# Side-chain substitutions in a nanobody against a Clostridium DUF1292 protein

Target, a DUF1292 domain-containing protein from Clostridium (possibly one domain of it): MTVNSVMAFRDEQGNRIEYKILDEIIVNKTGYLIMSPVNNAEAYEFYKLKFDKHMDEELLSVDDNKEIEMVKNASHLKF

Starting nanobody (VHH): QVQLQESGGGLVQPGGSLTLSCAASGYISGNQQFGWFRQAPGKENEGVAAISGFLGSTTYADSVKGRFTISRDNAKDTVYLRMNSLKPEDTAIYYCASKEVTLGGPGGFRYWGQGTQVTVSS

This is the structural model for those sequences.
């Protein structure tokens, strides 16, 4: 658990990008991260964790408004 | 660069137990996902278990579910694989692996240990 930590990720092009982790939650057995780019602290971005059958985990952007609202309602953050 | 070193392998009788350890170093944040993989002679590399660094979420291959447990001690930068009820078919070289989390898709495991042999035999 690393809420309020800054973490480095790689984008699809392999570039290093840093995010502050704002919340980590589980909804319906799916893990979610709410995080903000260090260079744009006003932006909230929503990601979900997905394991494939080969043990590989990825962070997928959450762009569906209903899914975002579900995550917001489960979060300890106030929006 | 992430460095991974496995230990704890050995010879054990069927039904026995072992715990493998993977010491990790060379990373600054908890953005590393870890997994255990194994390769038996003449077989393809097989994913055994994986653990996320964020929520402690875990996943297992069907062949080991209920018998193996992956865990992580962040204070020690160590990942474990507790193996119970071992069978001859669990005989393999076991590898610890990790990757940095990628946005927008899977990237495969990038960092690998040298492996530790587990042999389950009478």
């Amino acid at each position: 658990m690393t809420v309020n930590s800054v973490m480095a990720f790689r984008d699809e092009q392999g570039n290093r990008i840093e995010y502050k982790i704002l919340d980590e939650i589980i909804v319906n057995k799916t893990g979610y991260l709410i995080m903000s780019p260090v260079n744009n602290a006003e932006a909230y971005e929503f990601y979900k964790l997905k394991f494939d059958k080969h043990m590989d985990e990825e962070l997928l952007s959450v762009d569906d408004n209903k899914e975002i609202e579900m995550v917001k309602n489960a979060s300890h953050l106030k929006f | 660069q992430v460095q991974l070193q496995e230990s704890g392998g050995g010879l054990v009788q069927p039904g026995g137990s072992l715990t493998l350890s993977c010491a990790a170093s060379g990373y600054i944040s908890g953005n590393q996902q870890f997994g255990w993989f194994r390769q038996a002679p003449g077989k393809e590399n097989e994913g055994v278990a994986a653990i996320s660094g964020f929520l402690g979420s875990t996943t297992y291959a069907d062949s080991v579910k209920g018998r193996f447990t992956i865990s992580r001690d962040n204070a020690k930068d160590t990942v474990y694989l507790r193996m119970n009820s071992l069978k001859p078919e669990d005989t393999a070289i076991y590898y610890c692996a990790s990757k940095e989390v990628t946005l927008g898709g899977p990237g495969g495991f990038r960092y690998w240990g040298q492996g530790t042999q587990v042999t389950v035999s009478s």

The site lay mostly on the target's β-strands. It offered hydrophobic side chains such as Phe9, Leu33, Phe51, Met55 and Leu59, alongside an acidic stretch from Asp56 to Glu58. The nanobody reached it with all three complementarity-determining regions (CDRs). Residues are numbered sequentially along each chain, not by an antibody scheme.

All structures and binding outcomes here were predicted by computer, not measured. Each design carried one substitution in the nanobody and was compared with the baseline, the best design up to that point.

## p.Gly104Phe

Gly104 in CDR3 formed a main-chain hydrogen bond with target Leu59. With phenylalanine there, predicted affinity was essentially unchanged, and glycine was retained. The ring only grazed target Glu12, and the bond to Leu59 was gone. The added hydrophobic surface apparently found little to rest against.

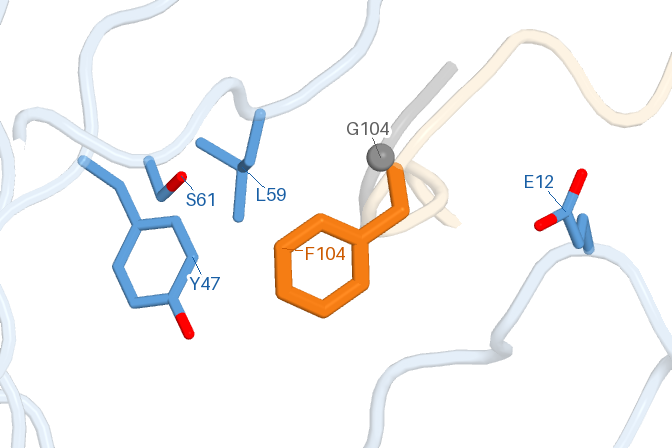
The p.Gly104Phe substitution near target Glu12, Tyr47 and Leu59, with the old residue in gray, the new in orange and target residues in blue. The close-ups each come from a single predicted structure, whose polar contacts are dashed; the text goes by what most predictions agree on, which may be fewer bonds.

## p.Leu103Tyr

Leu103 in CDR3 nestled among target Phe9, Tyr19, Tyr47 and Leu59, while its backbone bonded to Arg10. Tyrosine made no appreciable difference to predicted affinity, so leucine stayed. The new residue kept the backbone bond and both touched and hydrogen-bonded to target Tyr47, but gave up the other packing. The polar gain may have offset the hydrophobic loss.

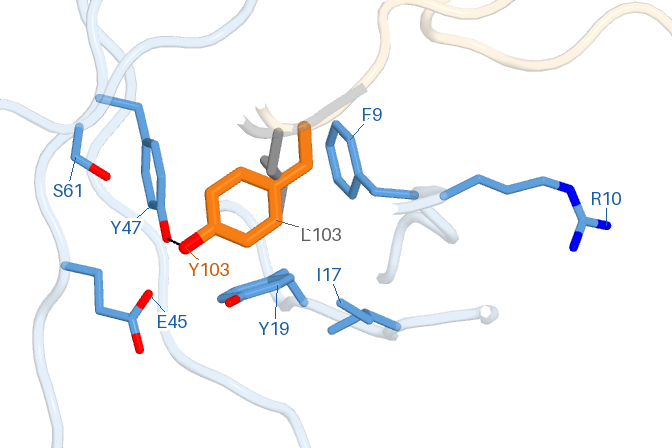
Position 103 in p.Leu103Tyr, shown with target Phe9, Arg10, Tyr19 and Tyr47.

## p.Gly53Ala

Gly53 in CDR2 had no consistent contact with the target. Alanine was predicted to stabilize the complex, and this design became the baseline. Its backbone hydrogen-bonded to target Glu57, and neighboring Ser52 came against target Phe51, although nanobody Glu100 lost its salt bridge to target Arg10. Alanine allows fewer backbone conformations than glycine, so it may have helped by steadying the loop.

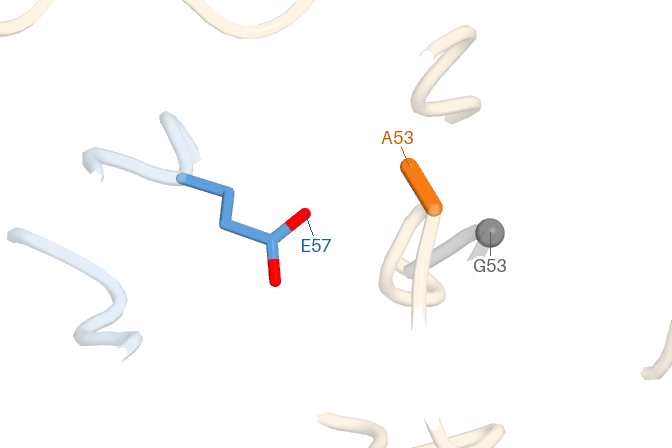
The p.Gly53Ala substitution beside target Glu57.

## p.Thr102Tyr

Thr102 in CDR3 only brushed target Arg10 and Leu59 in this baseline. Predicted affinity held level with tyrosine, which was not adopted. The larger residue made just marginal contact with Leu59, and nanobody Asn31 lost its hydrogen bond to the backbone of target Ala8. There seemed to be no pocket here for a ring to fill.

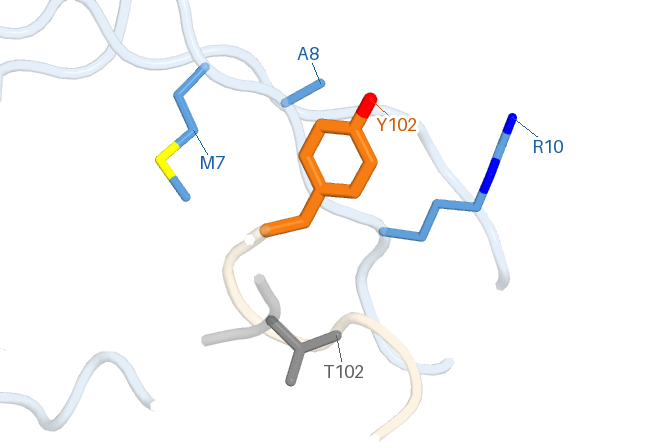
The p.Thr102Tyr substitution with target Met7, Ala8 and Arg10.

## p.Gly105Asn

Gly105 in CDR3 lay at the fringe of target Glu12 and Glu58. Asparagine was predicted to leave the complex about as stable as before, and the baseline stood. It skimmed Glu12 without forming a hydrogen bond, so its amide presumably contributed little.

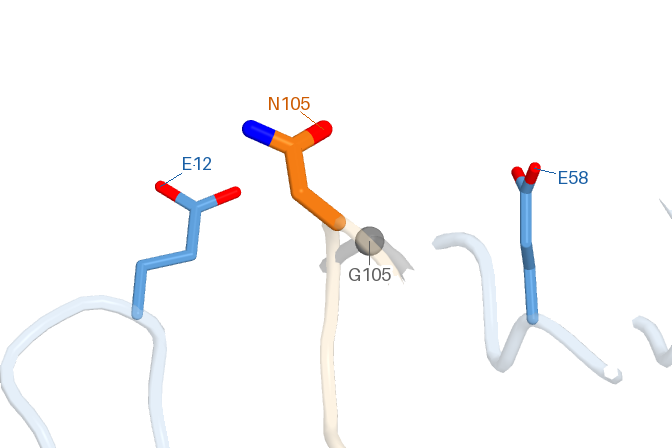
Target Glu12 and Glu58 near the site of p.Gly105Asn.

## p.Gln33Tyr

Gln33 in CDR1 hydrogen-bonded to the backbone of target Met55 and Glu57 and lay against Asp56 and Glu57. Predicted affinity was lower with tyrosine, and glutamine was kept. The ring packed along target Phe51 and Met55 to Glu57, but only the bond to Met55 survived. Nanobody Ala50 and Ser52 also lost contact with target Phe51. The ring probably crowded its neighbors, and a single hydroxyl could not stand in for the amide.

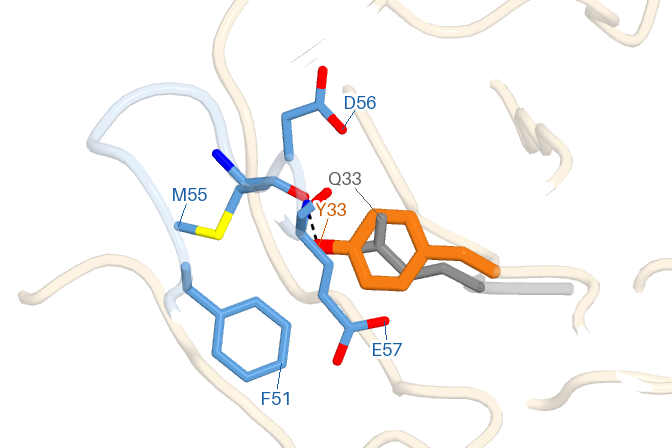
The p.Gln33Tyr substitution among target Phe51, Met55, Asp56 and Glu57.

## p.Gly104Arg

Gly104 still met the target only through its main-chain bond with Leu59. Arginine raised predicted affinity and was carried forward. It preserved that bond, formed a salt bridge with target Glu12 and hydrogen-bonded to Tyr47. Unlike phenylalanine, arginine ends in a positively charged hydrogen-bond donor, which likely suited this acidic, polar corner.

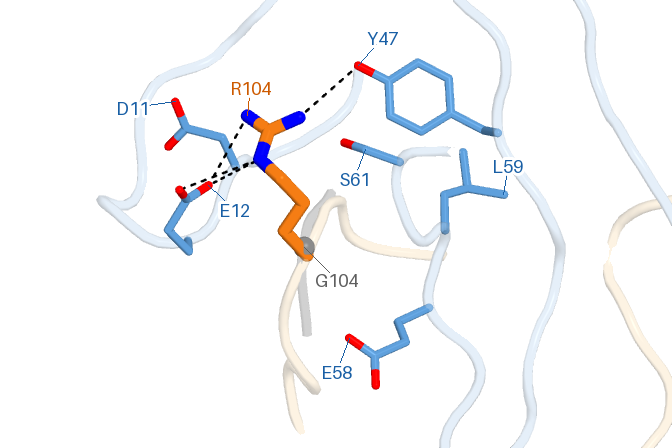
The p.Gly104Arg substitution with target Asp11, Glu12, Tyr47 and Leu59.

## p.Gln33Tyr with Arg104 present

In the new baseline, Gln33 touched target Phe51 and Glu57 and still bonded to the backbone of Met55 and Glu57. Tyrosine was predicted to destabilize the complex severely and was discarded. Once more the bond to Glu57 disappeared, and nanobody Ala50 and Ser52 parted from target Phe51. The repeated pattern supported crowding and lost hydrogen bonding as causes, though it did not explain the larger penalty.

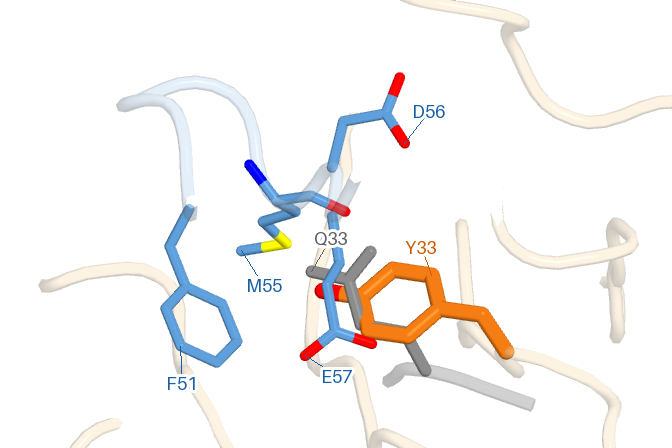
Target Phe51, Met55, Asp56 and Glu57 around p.Gln33Tyr in the Arg104 background.

## p.Ala50Phe

Ala50 in CDR2 sat against target Phe51 and Met55. Predicted affinity was much lower with phenylalanine, so the baseline was unchanged. The ring touched only Met55, while nanobody Gln33 lost target Phe51 and nanobody Phe109 lost target Met55. Although the surroundings were hydrophobic, the space was probably too tight for so large a group.

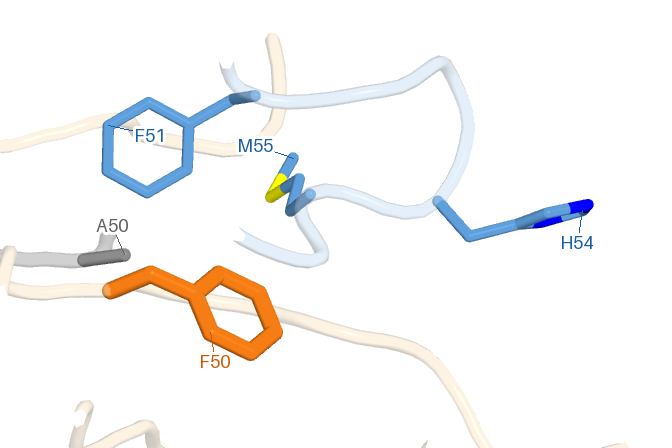
The p.Ala50Phe substitution facing target Phe51, His54 and Met55.

## p.Leu55Ser

Nanobody Leu55 in CDR2 covered target Glu24, Ile26 and Gly31. Serine lowered predicted affinity and was set aside. It retained only a glancing contact with Glu24. A short polar side chain presumably left exposed the strand surface that leucine had buried.

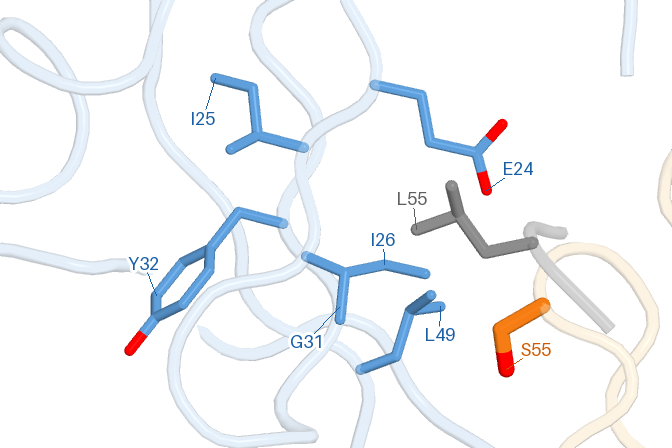
The p.Leu55Ser substitution over target Glu24, Ile26 and Gly31.

## p.Ser57Ile

Nanobody Ser57 in CDR2 scarcely reached target Phe51. With isoleucine, predicted affinity was higher, and the substitution joined the baseline. The new side chain packed against target Ile26, probably extending the hydrophobic patch that nanobody Leu55 already covered.

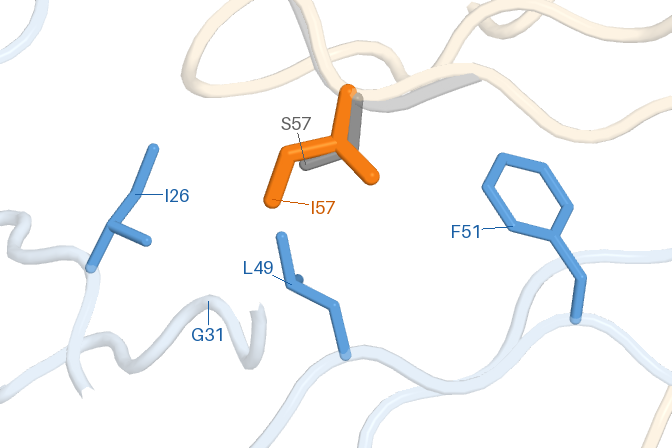
The p.Ser57Ile substitution near target Ile26, Leu49 and Phe51.

## p.Arg104Ser

Arg104 in CDR3 now formed a salt bridge with target Glu12, hydrogen bonds with Tyr47 and Ser61, and the main-chain bond with Leu59. Serine was predicted to destabilize the complex, so arginine remained. Serine still touched Glu12 and bonded to the Leu59 backbone, but the salt bridge and the bonds to Tyr47 and Ser61 were lost. Together with glycine and phenylalanine, it suggested that this position benefited from reach combined with positive charge.

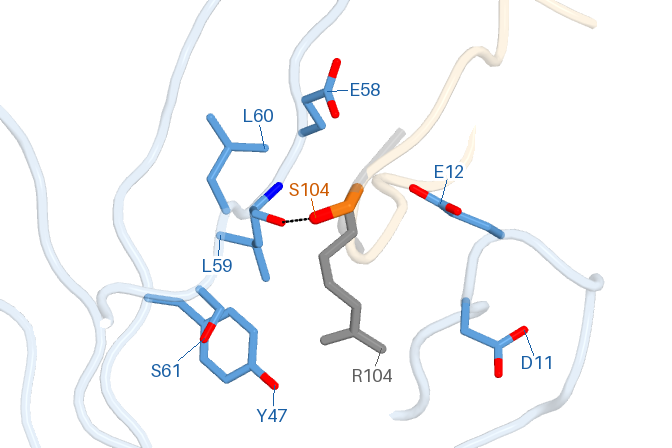
Position 104 in p.Arg104Ser, shown with target Glu12, Tyr47, Leu59 and Ser61.

## p.Ala50Ser

Ala50 again started out against target Phe51 and Met55. Serine was predicted to stabilize the complex and entered the baseline. It touched only Met55 and made no hydrogen bond to the target. Elsewhere, nanobody Asn31 gained contact with target Phe9 and nanobody Ile57 with target Phe51, while Ala53 lost its bond to target Glu57. Serine was small enough to fit, but its own contacts did not explain its advantage over alanine.

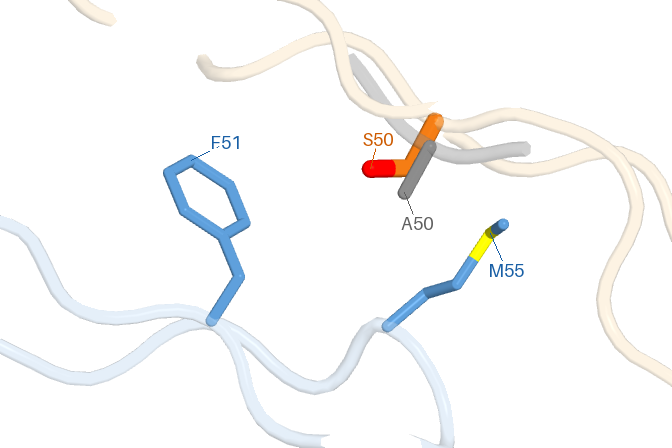
The p.Ala50Ser substitution next to target Phe51 and Met55.

## p.Ser52Asn

Ser52 in CDR2 rested on target Phe51 and hydrogen-bonded to Glu57. Predicted affinity fell sharply with asparagine, and serine was kept. Both interactions persisted, yet nanobody Asn31, Leu55 and Leu103 lost contact with target Phe9, Ile25 and Arg10, respectively. The local contacts did not account for the drop, though the longer side chain may have shifted how the nanobody sat.

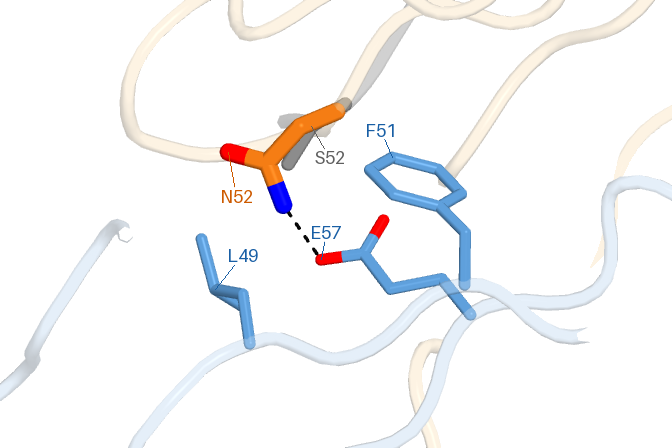
The p.Ser52Asn substitution with target Leu49, Phe51 and Glu57.

## p.Pro106Arg

Pro106 in CDR3 leaned on target Asp56. Arginine left predicted affinity much the same and was not taken up. It packed against target Asp52, Asp56 and Glu58, bonded to the Asp56 backbone and formed a salt bridge with Glu58. The cost of immobilizing a flexible side chain, or of giving up proline's rigidity, may have cancelled these gains.

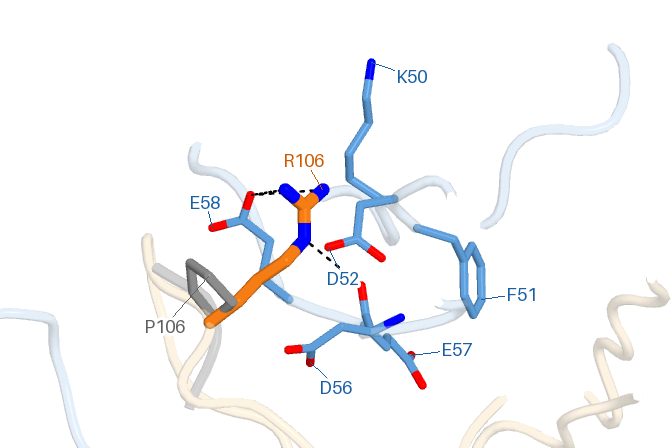
The p.Pro106Arg substitution near target Asp52, Asp56 and Glu58.

## p.Phe54Val

Phe54 in CDR2 packed among target Thr2, Met7, Phe9 and Leu33. Valine was predicted to destabilize the complex greatly, and phenylalanine stayed. Valine touched target Met1, Leu33 and Leu49 but no longer reached Met7 or Phe9, and nanobody Ser52 lost its bond to target Glu57. Hydrophobicity alone seemed insufficient, as this pocket probably needed the ring's volume.

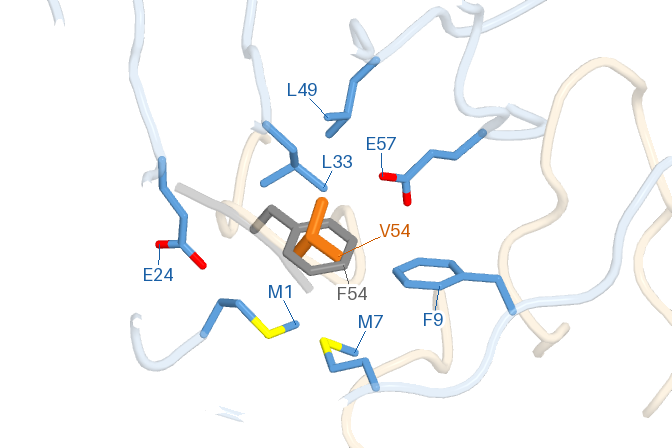
The p.Phe54Val substitution among target Met7, Phe9, Leu33 and Leu49.

## p.Thr102Phe

In this baseline, Thr102 in CDR3 formed a main-chain hydrogen bond with target Leu59. Predicted affinity was far lower with phenylalanine, which was dropped. The bond vanished, and the new residue only grazed target Phe9 and Leu59. Nanobody Asn31 and Ser52 also lost their bonds to target Ala8 and Glu57. Neither ring tried here found good packing. Tyrosine may have cost less because its baseline lacked the bond from residue 102 to Leu59, but the differing backgrounds left this uncertain.

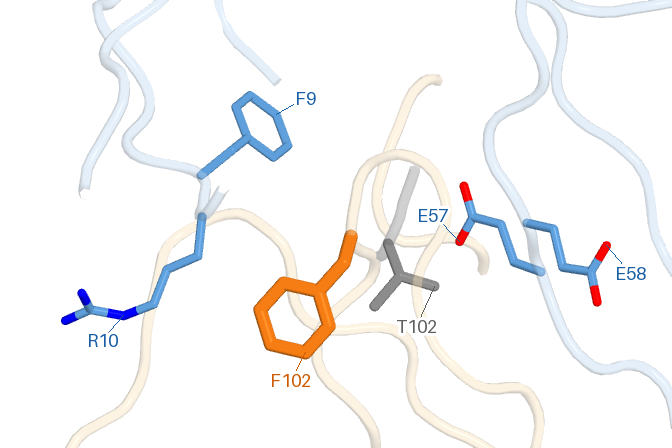
The p.Thr102Phe substitution with target Phe9, Arg10, Glu57 and Glu58.

## p.Gly105Phe

Gly105 in CDR3 now hydrogen-bonded through its backbone to target Glu58. Phenylalanine gave higher predicted affinity and was adopted. It kept that bond and lay against target Asp11 and Glu12, while nanobody Arg104 gained a salt bridge with Asp11. The broad ring may have covered surface that asparagine had hardly reached and helped position the arginine, which was absent when asparagine was tried.

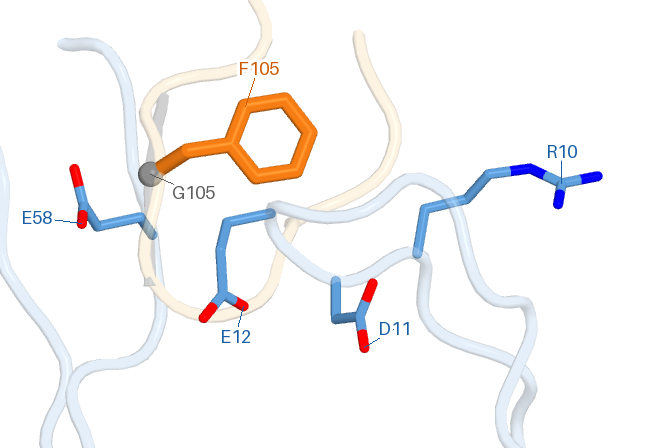
The p.Gly105Phe substitution beside target Asp11, Glu12 and Glu58.

## The final design

The best design overall was p.Ala50Ser + p.Gly53Ala + p.Ser57Ile + p.Gly104Arg + p.Gly105Phe. Its predicted affinity was much higher than that of the starting nanobody, and its interface was modelled with confidence.

Final sequence: QVQLQESGGGLVQPGGSLTLSCAASGYISGNQQFGWFRQAPGKENEGVASISAFLGITTYADSVKGRFTISRDNAKDTVYLRMNSLKPEDTAIYYCASKEVTLRFPGGFRYWGQGTQVTVSS

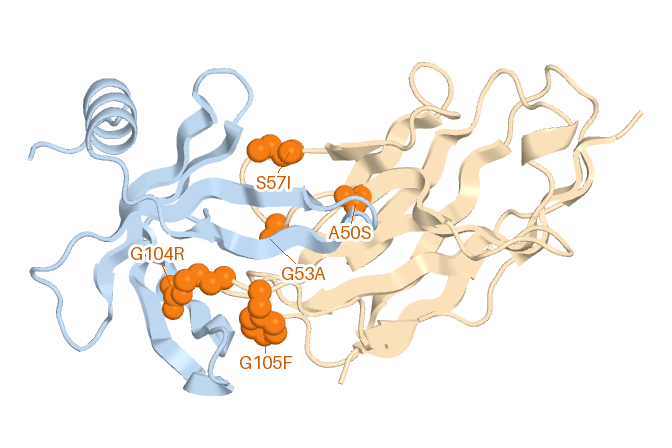
The whole final complex, with the target in pale blue, the nanobody in pale orange and the side chains that differ from the start as orange spheres.

## What the predictions favored at this site

In CDR2, the predictions favored substantial hydrophobic side chains: an aromatic ring at 54 against target Met7, Phe9 and Leu33, and leucine at 55 and isoleucine at 57 around target Ile26. Near target Phe51, Met55 and Glu57, they preferred small residues, with serine at 50 and 52 and alanine at 53. From CDR1, glutamine at 33 supplied hydrogen bonds to the target's backbone.

In CDR3, the favored arrangement kept main-chain bonds from nanobody residues 102 to 104 to target Arg10, Glu12 and Leu59, with leucine or tyrosine at 103. A long cationic side chain at 104 and an aromatic one at 105 suited target Asp11 and Glu12. Nanobody Lys99 paired with target Asp56 in both the starting and final designs, but was never varied.

The changes to avoid, by these predictions, were rings at 33 and 50, phenylalanine at 102, even modest enlargement at 52, and shortening at 54, 55 or 104. Charge helped only in the right place, since arginine formed a salt bridge at both 104 and 106 but raised predicted affinity only at 104.